A binder for this site on a phage head completion protein from Eubacteriales had to deal with mixed chemistry. A loop at the target's N-terminus interleaved leucines with positively charged arginines, while the neighbouring strands presented aromatic rings alongside polar and acidic groups. The problem was to cover the greasy surface without burying the charges and hydrogen-bonding groups unpaired.

The target sequence was: MRLRNLKAYTLYKAKYVLDDERNQVLDGYEEIAHIYADIQPCKGEVKVQLYGKEITKYLTVYMNIQEGVEEGLYIEANGKYYEIQAIEKWQTHMRFDIKVVV

The starting design, an 83-residue minibinder, was: SRLEELERKLREIINRVKERLEELRREFESGRMSEEEAAEAGIKAINEALDQLEREGFPEEFFKRAFFELIYIFVNILGSPRQ

In silico complex, binder last:
């Protein structure tokens, strides 16, 4: 694993509104923070076993520990939104996968 | 030893980036540079340092250490200019 390409990304929270039938529908994304990370394609034998054919829908994020970065929030990358999955926290950093929102 | 030489060189590279980041903070605080311009310049400085480590043949574990240490320094110096 080669951590080589730091970039700035935006962390988002999903916004919901009620439609005419009182159902919650997605109304976009609200920016809540900037993060600095290396985001790479999801790969490796364990991840292939976990995601199978859907592994191409995931990216892996490496960043320092930062308050407010939580499962279920979103990151915008390459013109797409990705939902944060379960977060692995280590002593000095955190790692997590993100799944594309189509 | 070779390990001690690599550690010394890594520290030198990191300190050089830290000095650059502190200069960028001063440019932002003085109004000569916007918050976004300072952040972009800081990111560029970090990526250039990582490129230097690769050109000089540093082992992969040094890249991981440098990456996270440089981000930590970046956030401490430039990461809260909005306050």
């Amino acid at each position: 694993m080669r951590l080589r390409n730091l970039k700035a990304y935006t962390l988002y929270k999903a916004k919901y509104v009620l439609d005419d039938e009182r159902n919650q529908v997605l109304d976009g994304y609200e920016e809540i923070a900037h993060i600095y990370a290396d985001i790479q394609p999801c790969k490796g034998e364990v991840k292939v076993q976990l995601y199978g054919k859907e592994i191409t829908k995931y990216l892996t994020v490496y960043m320092n520990i930062q308050e407010g970065v939580e499962e279920g929030l979103y990151i915008e990358a390459n013109g797409k939104y990705y939902e944060i999955q379960a977060i692995e926290k280590w002593q000095t950093h955190m790692r997590f996968d993100i799944k594309v929102v189509v | 030893s070779r390990l001690e030489e690599l550690e010394r060189k890594l520290r030198e590279i990191i300190n050089r980036v830290k000095e650059r980041l502190e200069e960028l903070r001063r440019e932002f605080e003085s109004g000569r540079m916007s918050e976004e311009e300072a952040a972009e310049a800081g990111i560029k400085a970090i990526n250039e340092a990582l490129d230097q480590l690769e050109r000089e043949g540093f082992p992969e574990e040094f890249f991981k250490r440098a990456f996270f240490e440089l981000i930590y320094i970046f956030v401490n110096i430039l990461g809260s200019p909005r306050q």

Every complex described here was modelled, and the binding outcomes were predicted from those models rather than measured.

The binder engaged through two helices. On helix 2, Ile43, Ile46 and Asn47 gathered around the target's Leu6, while Leu50, Asp51 and Glu54 met its Arg4. On helix 3, Glu60 lay against target Arg2, and Phe67, Phe68, Ile71 and Phe74 covered a surface spanning the target's Leu3, Leu6 and Tyr36. This design was the first running best.

Trial 1 combined N47D in helix 2 with I71Q in helix 3 and gave a predicted loss. Asn47 had hydrogen-bonded to the backbone of target Leu6, and Ile71 had packed against that leucine and target Asn64. The variant could not be placed reliably, so its contacts were unknown. Either a new charge near the backbone or a long polar side chain beside the leucine might have been responsible.

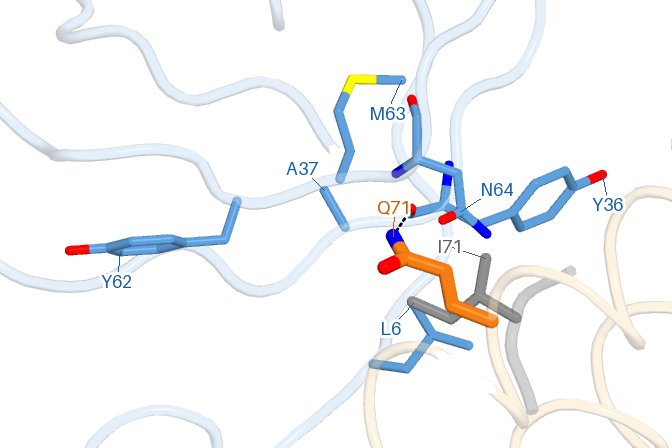
The I71Q change near target Leu6, Tyr36 and Asn64, with the old side chain in gray, the new one in orange and target residues in blue. Dashes in these pictures mark polar contacts in a single prediction; the description keeps to bonds found in a majority of the models.

In trial 2, L50F and F68T were together predicted to be harmful. Leu50 had rested on target Arg4, while Phe68 had nestled among target Leu3, Tyr62, Met63 and His93 and made a backbone hydrogen bond with Asn64. No trustworthy pose emerged. Threonine probably could not fill the ring's space, although the extra bulk at position 50 may also have mattered.

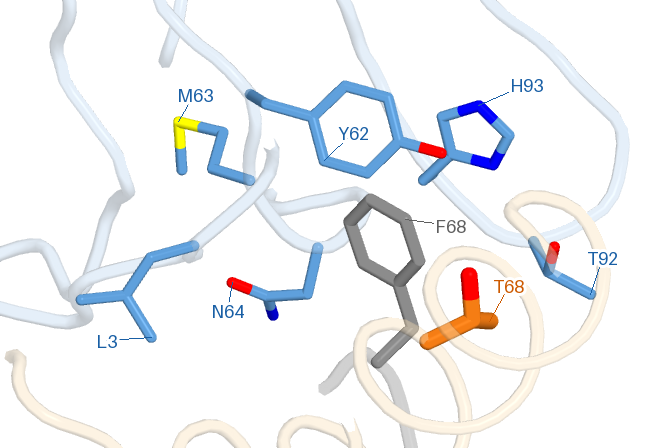
F68T among target Leu3, Tyr62, Met63, Asn64 and His93.

Trial 3 paired N47E with F63A, for a predicted loss. The changes replaced the amide that bonded to target Leu6 and removed a helix 3 ring that only grazed target Leu3. The binding geometry was left uncertain. Both acids tried at position 47 had fared poorly, suggesting that the backbone there preferred a hydrogen-bond donor, but neither was tested alone.

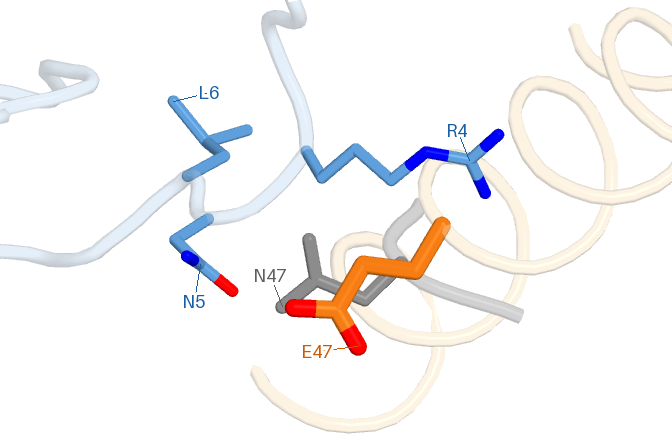
N47E beside target Arg4, Asn5 and Leu6.

F67L and F68H, in trial 4, brought a large predicted loss. Phe67 had covered target Leu3, Leu6 and Asp38, sharing Leu3 with its neighbour Phe68. With one ring exchanged for a smaller aliphatic group and the other for a polar imidazole, the binder found no convincing position. The likely reading was that the pair formed a hydrophobic anchor.

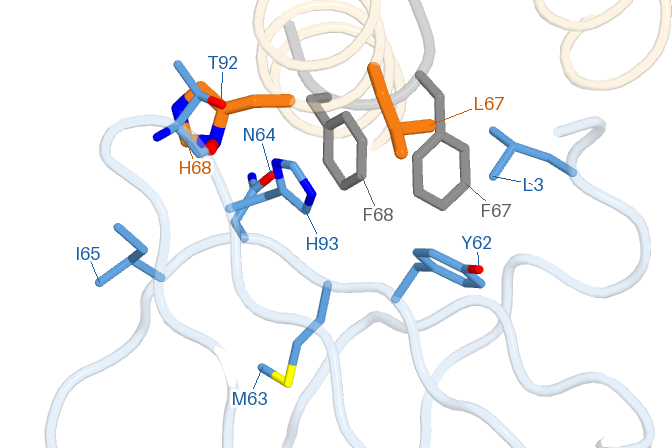
F67L and F68H with target Leu3, Tyr62, Met63 and His93.

Trial 5 introduced Y72E and F74L in helix 3 and yielded a predicted gain. Tyr72 had scarcely reached target Asn64, whereas Glu72 hydrogen-bonded to it. Leu74 kept the packing against target Tyr36, and the binder's Val75 joined in. A carboxylate suits an amide partner, and the smaller leucine may have let the helix settle around the tyrosine, though their contributions could not be separated. Both changes entered the running best.

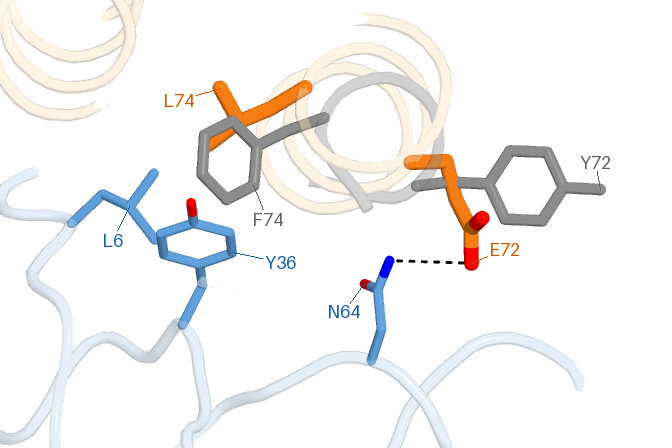
Y72E and F74L with target Leu6, Tyr36 and Asn64.

Trial 6 tested E60M alone, and it was predicted to be harmful. In the running best, Glu60 lay against target Met1 and hydrogen-bonded to its backbone. Methionine touched both Met1 and Arg2 of the target but gave up that bond, and the binder's Ile43 slipped off target Leu6. Nonpolar contact seemed a poor substitute for an acid at this positively charged end of the target.

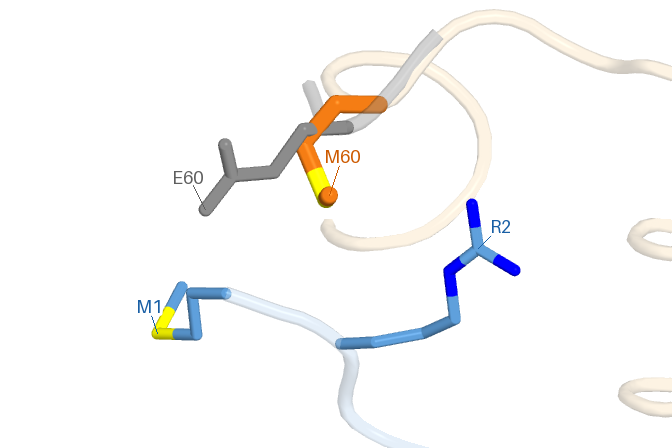
E60M next to target Met1 and Arg2.

E54D and S80L, in trial 7, left predicted binding about level. Glu54 had formed a salt bridge with target Arg4, and the shorter aspartate paired with both Arg2 and Arg4. In the binder's C-terminal loop, Leu80 packed against target Tyr36, which serine had only brushed, and Arg82 reached target Gln66. However, Leu74 left that tyrosine and Pro81 left target His34 and Ile35, so the design appeared merely to have traded contacts. Neither change was kept.

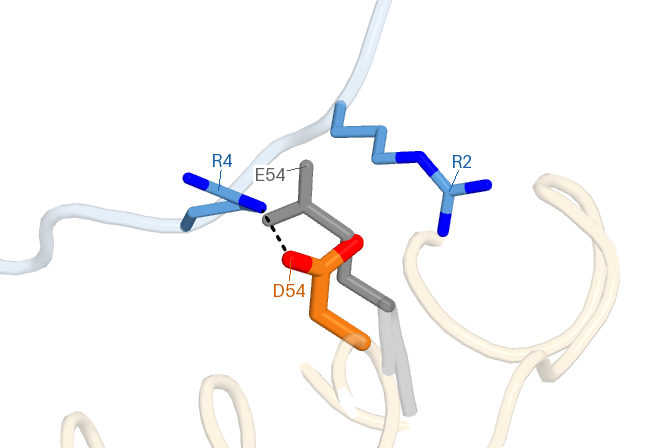
E54D with target Arg2 and Arg4.

Trial 8 made E54G and L74E, which were predicted to be very harmful. Glycine removed the acid that paired with target Arg4 and may have loosened helix 2, while glutamate put a charge where leucine had covered target Tyr36. Either could have explained the result, and the modelled complex was too uncertain to show new contacts.

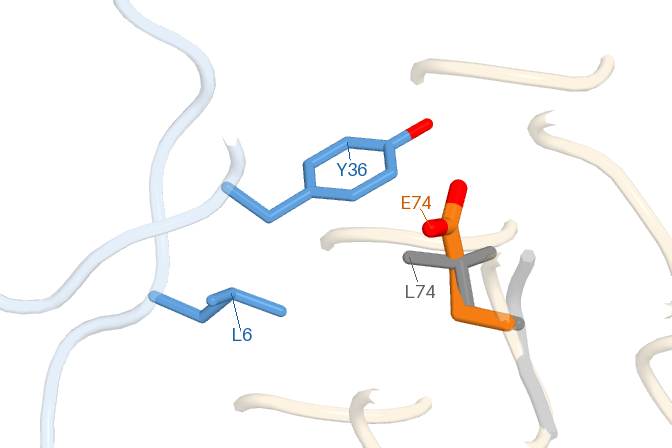
L74E near target Leu6 and Tyr36, with the variant laid onto the earlier design's pose.

Trial 9 took E54D by itself, and the change was predicted to be harmless but of no benefit. Asp54 again formed salt bridges with target Arg2 and Arg4, though without glutamate's packing against Arg4. The charge apparently mattered more than the length of the side chain. The running best retained Glu54.

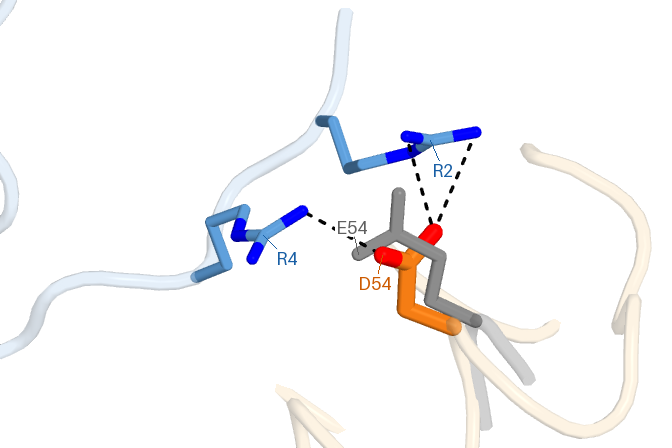
The E54D change beside the target's Arg2 and Arg4.

With I46R and E60N, trial 10 produced a large predicted loss. Ile46 had sat against target Leu6, a poor setting for a long, charged arginine, and asparagine removed the binder's negative charge near target Met1. Both were plausible causes, but there was no dependable pose in which to examine them.

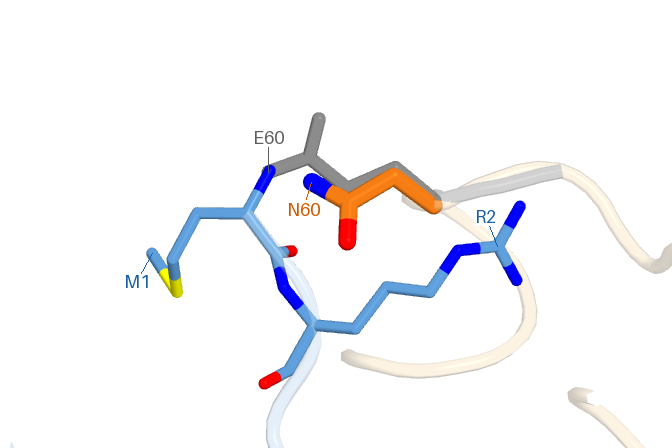
E60N near target Met1 and Arg2, with the variant superimposed on the earlier design's pose.

Trial 11 joined F67H to Q83L and was predicted to be strongly harmful. Phe67 had been lodged among target Leu3, Leu6, Asp38 and Tyr62, whereas the terminal Gln83 only skimmed target Glu31 and His34. The variant's placement was unresolved. Suspicion fell mainly on the polar histidine between the leucines, although the trial did not isolate it.

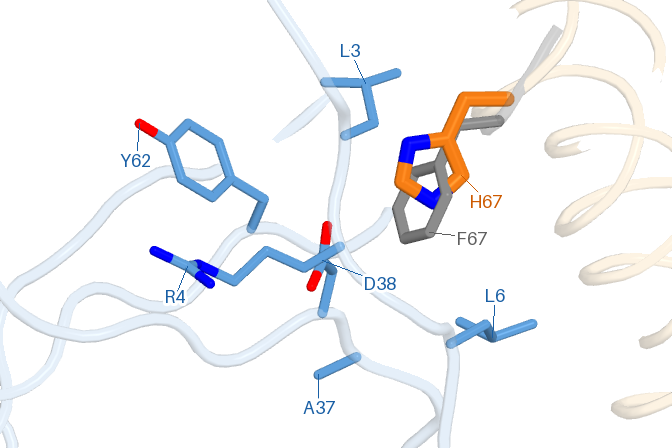
F67H among target Leu3, Leu6, Asp38 and Tyr62.

The single change K64P, in trial 12, gave a predicted gain. Lys64, in helix 3, had made only glancing contact with target Leu3 and His93. Proline packed against target Met1 and Leu3, while the binder's Phe63 lost contact with target Arg2. Proline often disrupts helices, but here its compact nonpolar ring seemed to suit the hydrophobic side chains of the target's loop, perhaps with a useful adjustment of the backbone. Pro64 was carried forward.

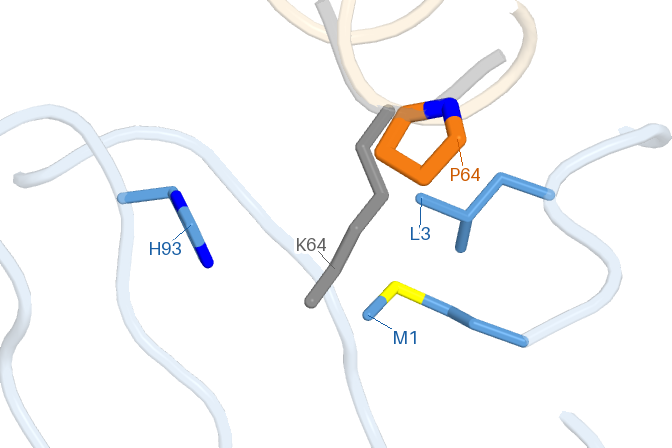
K64P with target Met1, Leu3 and His93.

Trial 13 added a hydroxyl through F67Y, and the outcome was a predicted loss. Tyrosine kept the ring's contacts with target Leu3, Leu6 and Asp38, reached Tyr62, and hydrogen-bonded to the backbones of Asp38 and Tyr62. Elsewhere, though, Phe68 lost its backbone bond with target Asn64, and Ile71 came away from target Tyr36. The new bonds perhaps failed to repay the cost of stripping water from the hydroxyl and disturbing its neighbours.

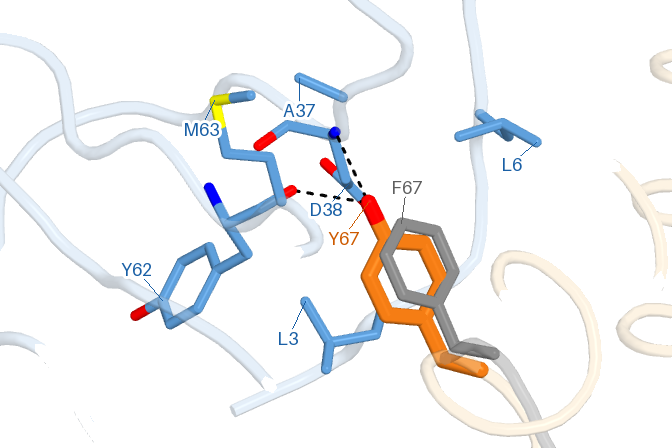
F67Y among target Leu3, Leu6, Asp38 and Tyr62.

P64L and P81V came together in trial 14, with a large predicted loss. Leu64 touched target Met1 and Leu3 just as proline had. Pro81, however, had lain across target His34, Ile35 and Tyr36, and valine made no lasting contact. Phe68 also lost its backbone bond and Asn47 its contact with target Asn5, although Ile43 and Glu54 gained packing on target Ala8 and Arg4, respectively. Proline's rigidity may have held the binder's loop against the strand, but a cost at position 64 could not be excluded.

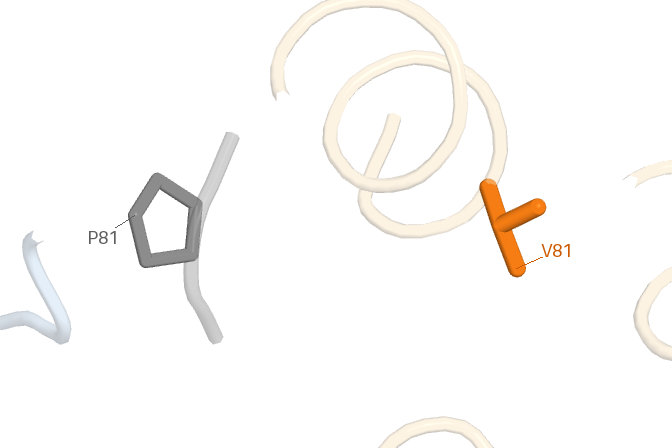
P81V, with the old binder laid onto the new pose and no target residue close enough to be drawn.

In trial 15, I71T and S80H were predicted to be helpful, and both joined the running best. Ile71 had packed against target Leu6, Tyr36 and Asn64, which the smaller threonine only brushed. Position 80 exchanged a faint contact with target Tyr36 for an equally faint one with Gln66. The contacts did not explain the improvement, and neither change could be credited alone.

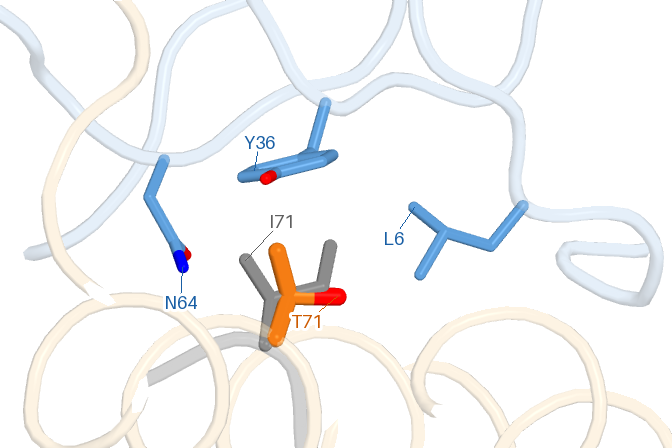
I71T near target Leu6, Tyr36 and Asn64.

Trial 16 combined R25K with E60D and was predicted to be neutral. Position 25, in helix 1, had no stable contact with the target before or after. Glu60 by now formed a salt bridge with target Arg4, and aspartate switched to Arg2, also packing against it. The binder's Phe63 gained contact with that arginine as Pro64 lost target Leu3. The exchanges seemed to cancel, and the running best stood.

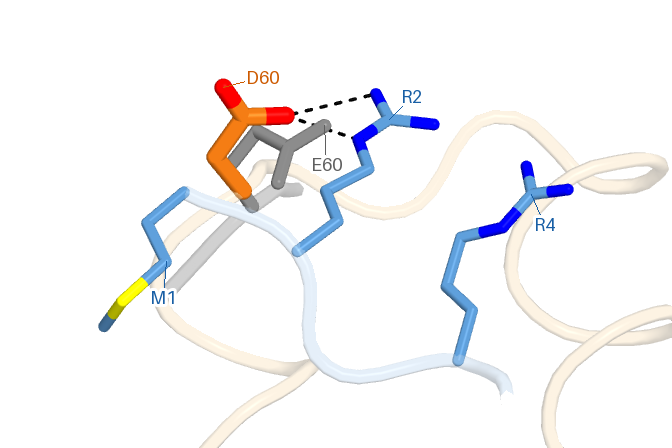
E60D with target Met1, Arg2 and Arg4.

E60D and R82G, in trial 17, made no appreciable difference to predicted binding. Asp60 again turned to target Arg2, with the same shifts at the binder's Phe63 and Pro64. Loop position 82 stayed at the fringe of target His34 as either arginine or glycine, suggesting that its side chain contributed little. These changes were not adopted.

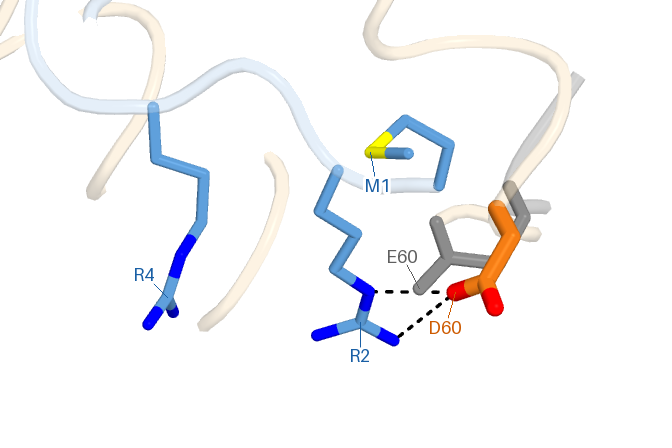
The E60D change beside the target's Met1, Arg2 and Arg4.

The best design overall came from trial 15. It carried K64P, I71T, Y72E, F74L and S80H, had a confidently modelled interface, and represented a large predicted gain over the start.

Its sequence was: SRLEELERKLREIINRVKERLEELRREFESGRMSEEEAAEAGIKAINEALDQLEREGFPEEFFPRAFFELTEILVNILGHPRQ

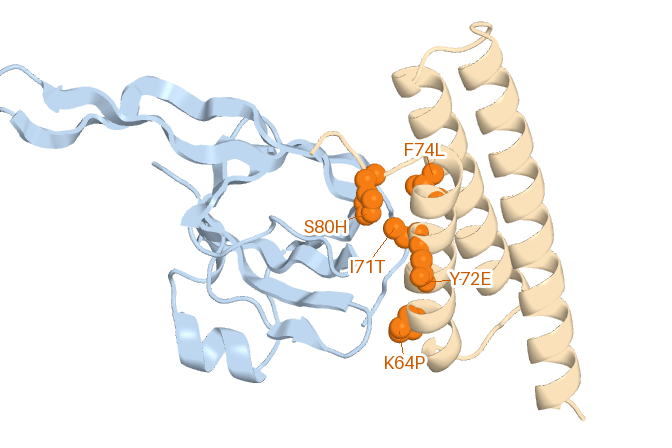
The whole final complex, with the target in pale blue, the binder in pale orange and the side chains that differ from the start as orange spheres.

Taken together, the predictions favored a hydrophobic centre bordered by acids. The binder's Phe67 and Phe68 carried that centre, covering the target's Leu3, Leu6 and adjoining strands. Ile43 and Ile46 added nonpolar contact with target Leu6, and Asn47 supplied a neutral amide for its backbone. Positions 54 and 60 were best left acidic, facing target Arg2 and Arg4, with glutamate and aspartate serving about equally. Around target Tyr36, the favored design used the nonpolar Leu74 and Val75, and it placed prolines at 64, against target Leu3, and at 81, along the target strand from His34 to Tyr36. Thr71, Glu72 and His80 were favored only as parts of paired changes, so their individual worth remained open.

The predictions argued against even a hydroxyl on Phe67, and against methionine in place of the acid at 60. Less directly, since the evidence came from paired changes, they disfavored smaller or more polar residues at 67 and 68, charges at 46, 47 or 74, removal of the acid at 54, and replacement of the two prolines.